The target is a CheW-like domain-containing protein from a Deltaproteobacteria bacterium.

Target sequence: MAEVKPDLAVSPEKHLRMISFDLEKELFGFEIRYINQVIEPQKLFFVPRAPFFLRGALNHRGKVIAVIDLAQFFGMKAKVIDQETRVIILDPAECGAEFHIGFLVERVQRIETIPAQRLAQKPESEGNKPYISGVVNLGGRLFNIINLEKLLQEIESYFG

Starting minibinder: VSRRRITKAEFDEAKRASERYDAPFGPVSDEELRAAIAAVGRMMGFRLVPGEDDDDLLAWERRR

Backbone model:
């Protein structure tokens, strides 16, 4: 505590920019580098024999996006699509996927800027889900940070 | 050949289900629905091929 270093010794604090969104009144998010675009839901095509959490597929700019109902995947109550509902379309190159995936979320809140050091500390949340990498407090709300690579691995395991 | 067969009845039901979601967008074409099914199949490591008989319109066949 008594140690003082000049503030001009540059080790610029790395900040991570994360999308934040609601699922059943809980706040979730992940780094925006994984995001291609956020859109309003469009015509959804029902896909036979797909896993229970696949809400459907949609055509966006000539590309077919598989739409994952993220609340349903987390075991939450599926919400009727309304005016706040959004689809977060992932960038397949950033996700290591060759296919287009989108997450259906109940409401996109904002882009949060999180100092990386808040993520380097051991998360207090454990054993809940392997794809939640940490929880931080943002203005009195707990922000559940998703390990997107682990989440996608889990989702893909249901397709066979 | 494939463990995921899609019958004509299933395809027709998927078409009706899709149209229930999107009344303002009009009817769903077979081409659009087939493309949606193919995209999901690719996620699972499959490719979409014609079915083996009249009752099986499509099948997912494992790729690799």

All structures and outcomes here were computed by structure prediction, not measured.

## Design 1: Ile37

Swapping the binder's isoleucine 37 to tryptophan gave a poorer predicted binder than the starting template. Trp37 kept the contact with target Pro48, added Val47 and hydrogen-bonded to the Phe46 backbone. However, binder Ala14 lost target Pro48 and binder Val40 lost target Leu54, suggesting that the bulky ring disturbed neighboring packing.

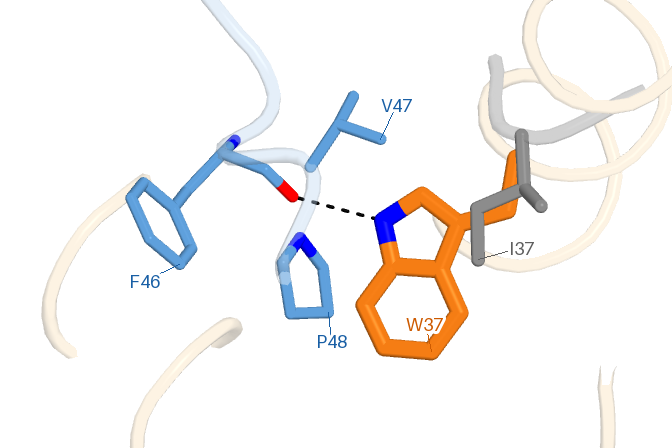
Isoleucine 37 (gray) to tryptophan (orange), with target Phe46, Val47 and Pro48 (blue). In every panel, a dashed line is a polar contact in that particular model; some don't hold up in repeat predictions, and the text doesn't count them.

## Design 2: Asp22 and Ala36

Aspartate 22 to methionine with alanine 36 to tryptophan made a far poorer predicted binder. In the template, Asp22 touched target Lys43 and hydrogen-bonded to the Leu44 backbone, while Ala36 lay against target Phe45. The new complex could not be modelled reliably, and neither swap could be blamed alone.

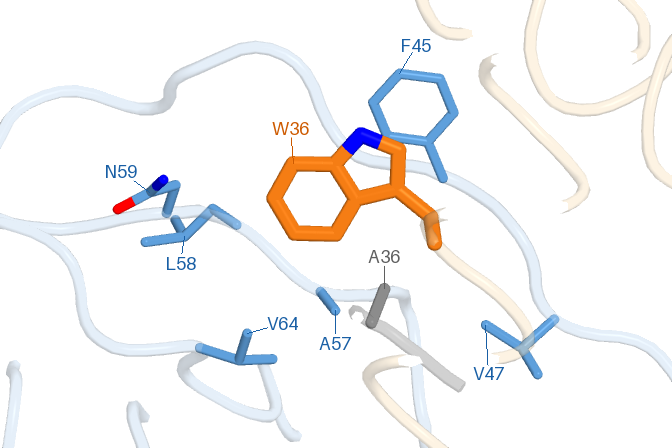
Alanine 36 to tryptophan, with target Phe45, Val47, Ala57 and Val64.

## Design 3: Ser18

With serine 18 changed to methionine, the design was a far poorer predicted binder. On the first helix, Ser18 had touched target Phe45 and hydrogen-bonded to the Phe46 backbone. Methionine's placement was uncertain, but its greater length and missing hydroxyl probably both counted against it.

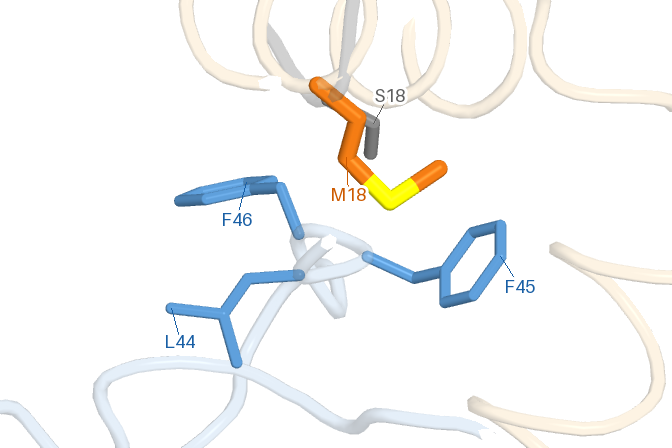
Serine 18 to methionine, overlaid on the template's pose, with target Leu44, Phe45 and Phe46.

## Design 4: Leu33

Leucine 33 to tyrosine produced a far poorer predicted binder, with no dependable binding arrangement. Leu33, on the second helix, had rested against target Phe45, where a rigid, polar-tipped ring may not have fitted.

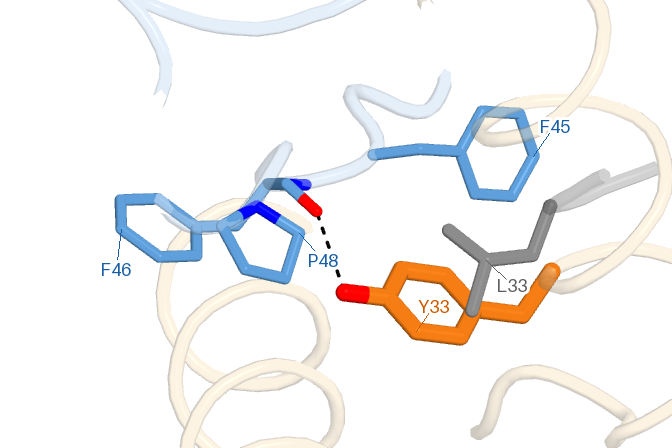
Leucine 33 to tyrosine, with target Phe45, Phe46 and Pro48.

## Design 5: Arg5 and Ala14

Combining arginine 5 to tyrosine with alanine 14 to serine yielded a poorer predicted binder. Position 5 kept its backbone hydrogen bond to target Arg49, and position 14 still touched target Phe46 and Pro48. Binder Tyr21 even gained a hydrogen bond to target Arg55, so the contacts left the decline unexplained.

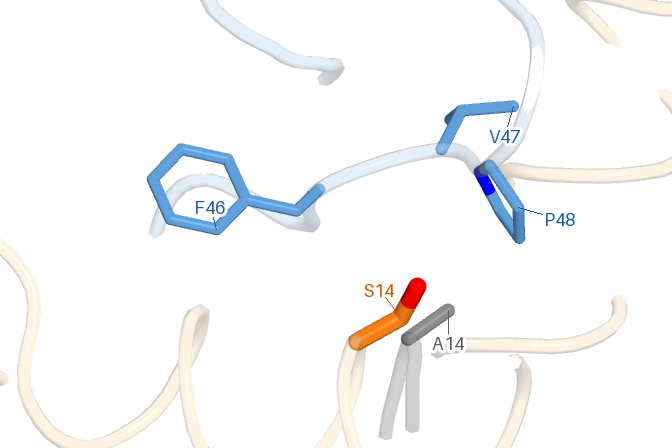
Alanine 14 to serine, with target Phe46, Val47 and Pro48.

## Design 6: Met43

A poorer predicted binder came from swapping methionine 43 to arginine. Met43 had nestled among target Ala66, Phe99 and Phe159, and arginine retained only Phe99. A charge probably suited this hydrophobic patch badly, and new contacts from binder Ile6 and Tyr21 did not compensate.

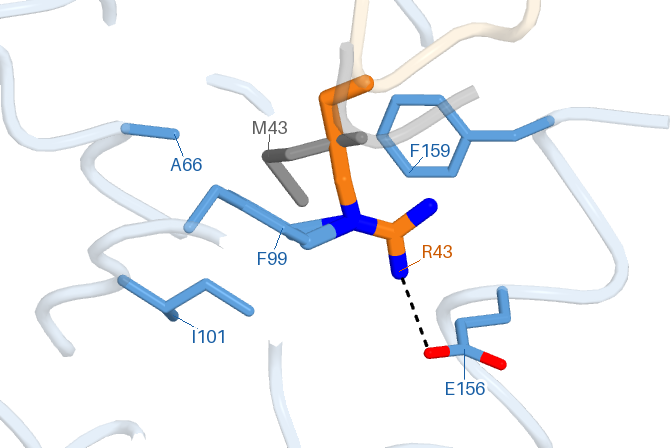
Methionine 43 to arginine, with target Ala66, Phe99 and Phe159.

## Design 7: Glu32 and Arg42

Glutamate 32 to methionine plus arginine 42 to phenylalanine left a far poorer predicted binder. Glu32 had lain against target Phe45, whereas Arg42 had no consistent partner on the target. The resulting model was too uncertain to show what either replacement did.

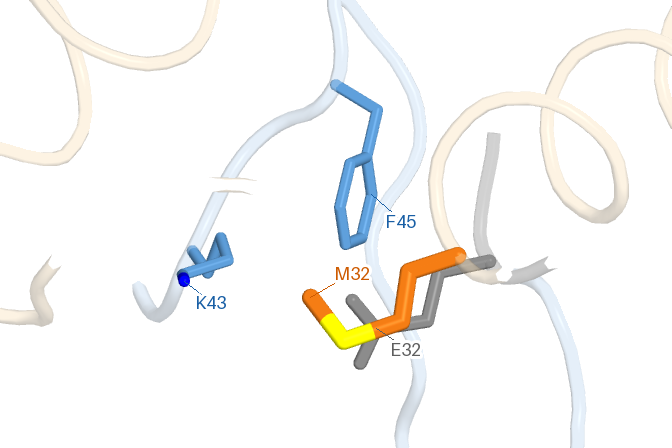
Glutamate 32 to methionine, with target Lys43 and Phe45.

## Design 8: Ala36

The design carrying alanine 36 to serine was a poorer predicted binder. Both residues touched target Phe45, so the likely cost was a hydroxyl placed in nonpolar surroundings, or serine's weaker preference for a helix.

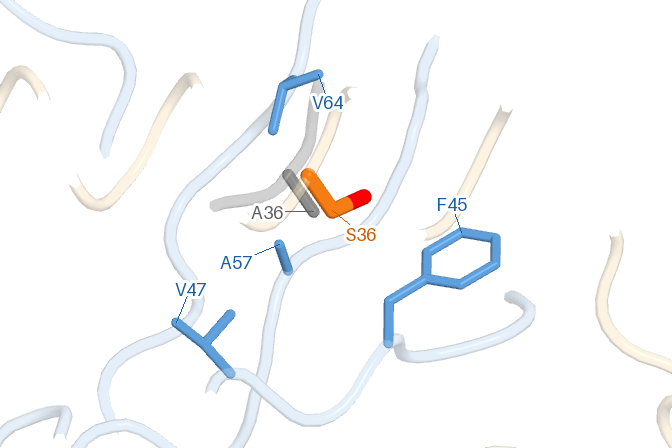
Alanine 36 to serine, with target Phe45, Val47, Ala57 and Val64.

## Design 9: Glu32

Swapping glutamate 32 to threonine gave a far poorer predicted binder that could not be placed reliably. Threonine may have been too short to cover target Phe45 as glutamate had. Like methionine earlier, it also removed a negative charge near target Lys43.

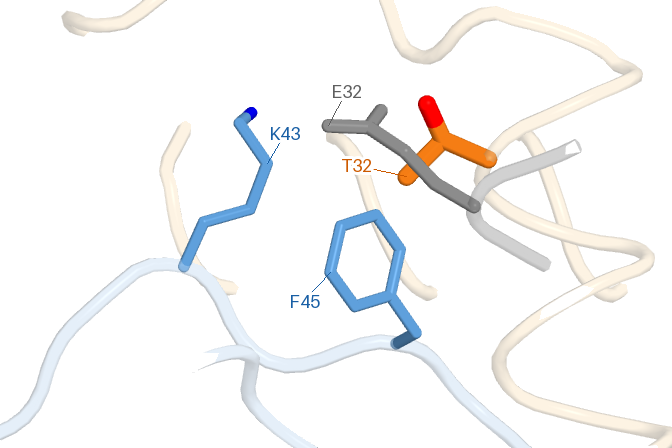
Glutamate 32 to threonine, with target Lys43 and Phe45.

## Design 10: Glu32 and Met44

Glutamate 32 to phenylalanine and methionine 44 to isoleucine together made a far poorer predicted binder. The original residues had touched target Phe45 and Phe159, respectively, and no trustworthy arrangement emerged without them. Every design lacking Glu32 had fared badly, hinting that its charge mattered, although only threonine was tested alone.

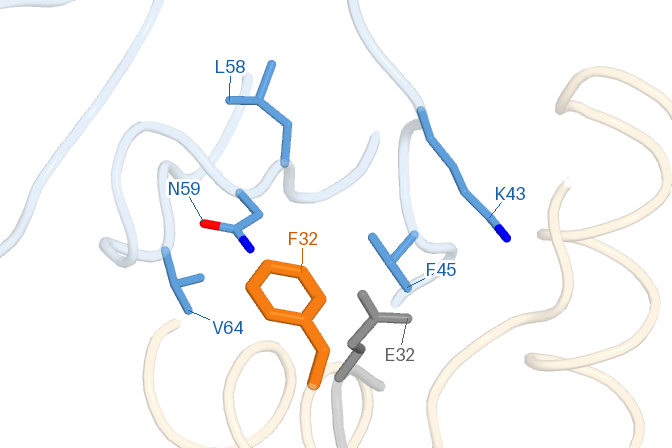
Glutamate 32 to phenylalanine, with target Lys43, Phe45 and Val64.

## Design 11: Tyr21 and Asp22

Tyrosine 21 to glutamate with aspartate 22 to serine produced a better predicted binder, which became the template. Tyr21 had only grazed target Leu44 and Arg55, whereas Glu21 formed a salt bridge with Arg55. Ser22 preserved aspartate's contact with target Lys43 and its hydrogen bond to the Leu44 backbone. The new charge pair was a plausible cause, but the swaps were never separated.

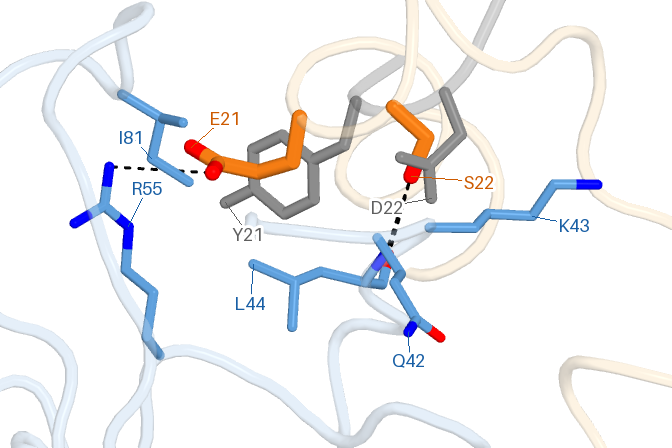
Tyrosine 21 to glutamate and aspartate 22 to serine, with target Lys43, Leu44 and Arg55.

## Design 12: Ala17 and Met43

After alanine 17 to valine and methionine 43 to glutamine, the design was a comparable predicted binder, and the template stayed. Position 17 still touched target Phe46. Gln43 lost target Ala66 and Phe159 but kept Phe99 and hydrogen-bonded to the backbones of Val64 and His100. Those bonds, which arginine had not made, may have offset the lost packing, though contacts elsewhere also shifted.

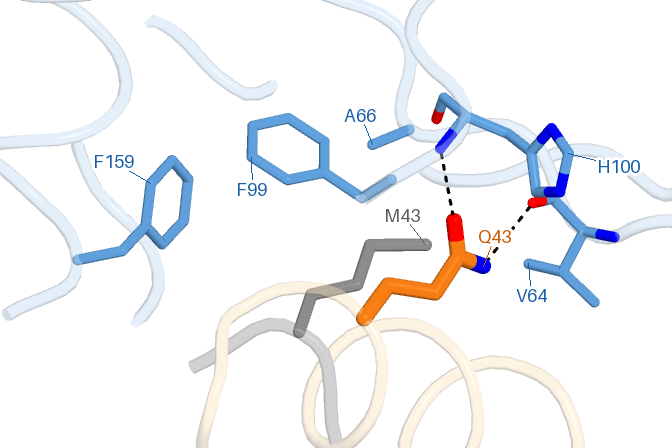
Methionine 43 to glutamine, with target Val64, Ala66, Phe99, His100 and Phe159.

## Design 13: Val40

Valine 40 to isoleucine made neither a better nor a poorer predicted binder and was not kept. The larger side chain retained target Val47 and Leu54 and also reached Ala57 and Ala66. This hydrophobic site apparently had spare room, but filling it brought no advantage.

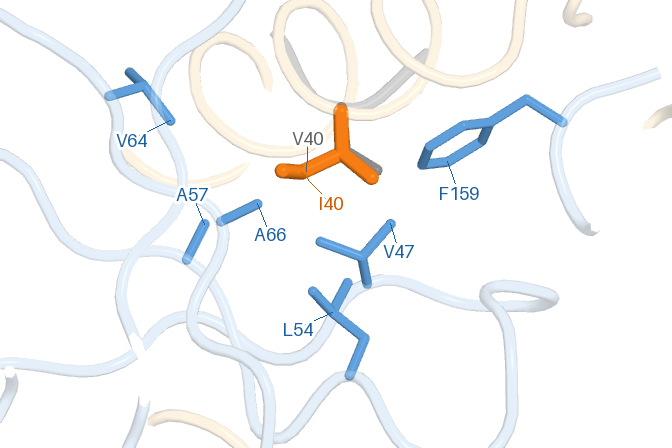
Valine 40 to isoleucine, with target Val47, Leu54, Ala57 and Ala66.

## Design 14: Arg4

Swapping arginine 4 to isoleucine gave a better predicted binder, and this design became the template. Arg4, on the first strand, had made no lasting target contact. Ile4 settled against target Arg49, which binder Trp60 now also touched. The swap probably eased repulsion between like charges while offering a nonpolar surface to the stem of the target's arginine.

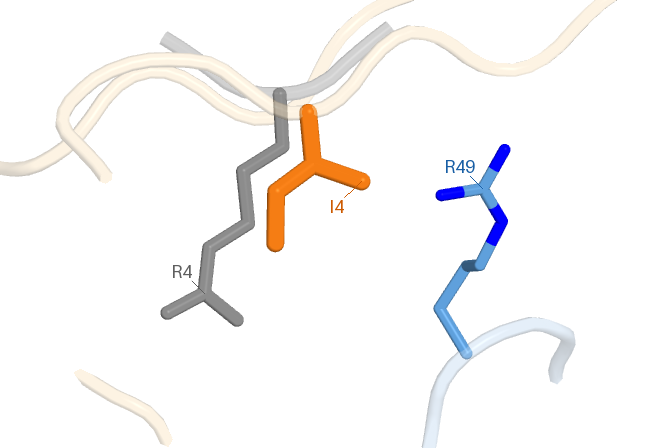
Arginine 4 to isoleucine, with target Arg49.

## Design 15: Phe25 and Trp60

Phenylalanine 25 to serine together with tryptophan 60 to aspartate resulted in a far poorer predicted binder. From its loop, Phe25 had covered target Pro41, Gln42 and Lys43, while serine reached only Lys43. Trp60 had touched target Val47 and Arg49, and aspartate held neither. Losing these broad aromatic surfaces likely outweighed the contacts gained elsewhere, though each swap's share was unknown.

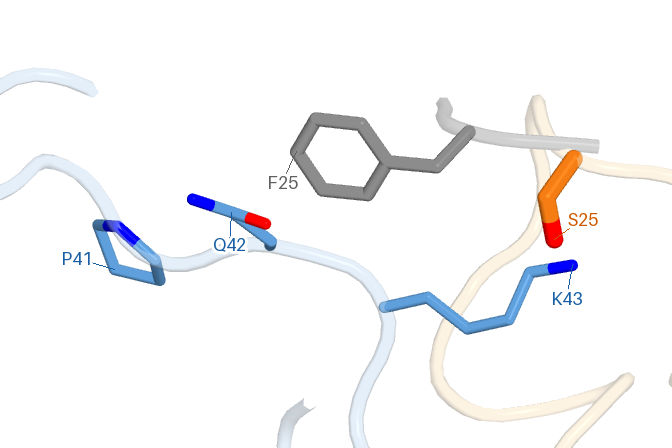
Phenylalanine 25 to serine, with target Pro41, Gln42 and Lys43.

## Design 16: Glu10 and Ala36

Glutamate 10 to serine and alanine 36 to isoleucine gave an about equally good predicted binder, leaving the template unchanged. Ser10 gave up the salt bridge to target Arg49 and merely brushed Pro48. Ile36 kept target Phe45 and added Ala57 and Val64. The extra hydrophobic packing may have balanced the lost charge pair.

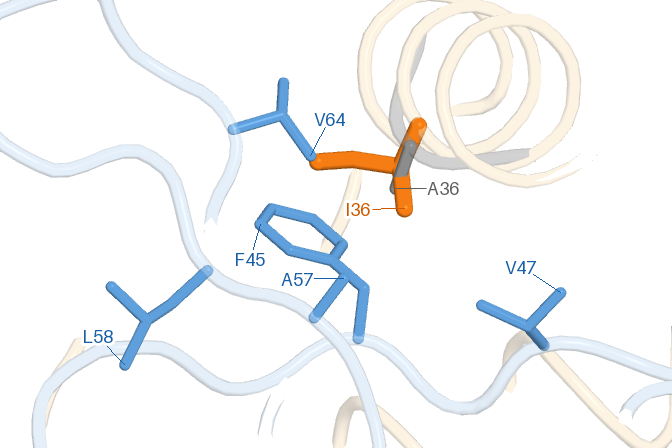
Alanine 36 to isoleucine, with target Phe45, Ala57 and Val64.

## Design 17: Glu10 and Ala14

The pairing of glutamate 10 to lysine and alanine 14 to methionine was a far poorer predicted binder. Lys10 traded the salt bridge with target Arg49 for contact with Pro48, which position 14 continued to touch. Binder Arg5 and Trp60 also lost their hold on target Arg49. Charge repulsion, crowding by methionine, or both may have been responsible.

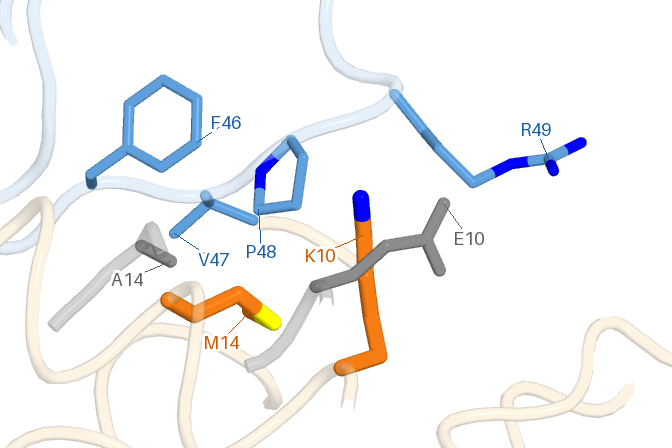
Glutamate 10 to lysine and alanine 14 to methionine, with target Pro48 and Arg49.

## What the target wants

Design 14 was the best overall, carrying arginine 4 to isoleucine, tyrosine 21 to glutamate and aspartate 22 to serine. It was a far better predicted binder than the start, with a confidently modelled interface.

Final sequence: VSRIRITKAEFDEAKRASERESAPFGPVSDEELRAAIAAVGRMMGFRLVPGEDDDDLLAWERRR

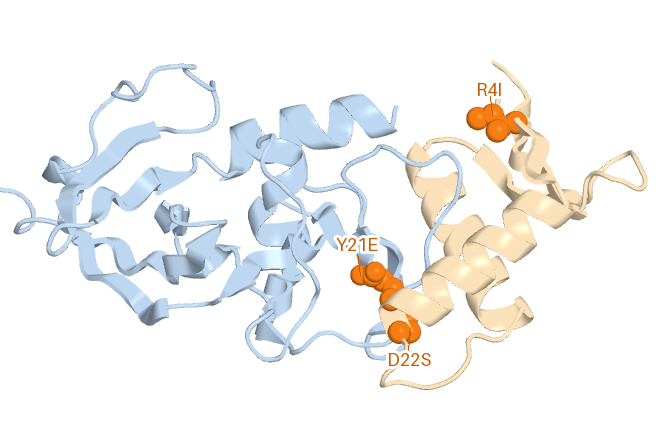
The final complex, with the target pale blue, the binder pale orange and the changed side chains as orange spheres.

The predictions favored close coverage of the target loop from Pro41 to Arg49. Small polar binder residues, Ser18 and Ser22, hydrogen-bonded to its backbone, while aromatic Phe25 and Trp60 covered its ends. Binder Glu10, Glu21 and Glu32 formed salt bridges with target Arg49, Arg55 and Lys43, respectively, although Glu10 could be lost without cost when Ile36 came with it. Beside target Arg49, a nonpolar residue at binder position 4 was preferred to arginine.

Along the binder's second helix, the predictions favored modest hydrophobic side chains at 33, 36, 37 and 40, facing target Phe45, Val47, Pro48 and Leu54. They also favored an uncharged residue at binder position 43, against target Phe99. They argued against replacing binder Glu32, lengthening Ser18, putting serine at 36 or large rings at 33 and 37, and bringing positive charge to target Arg49 or the patch around Phe99.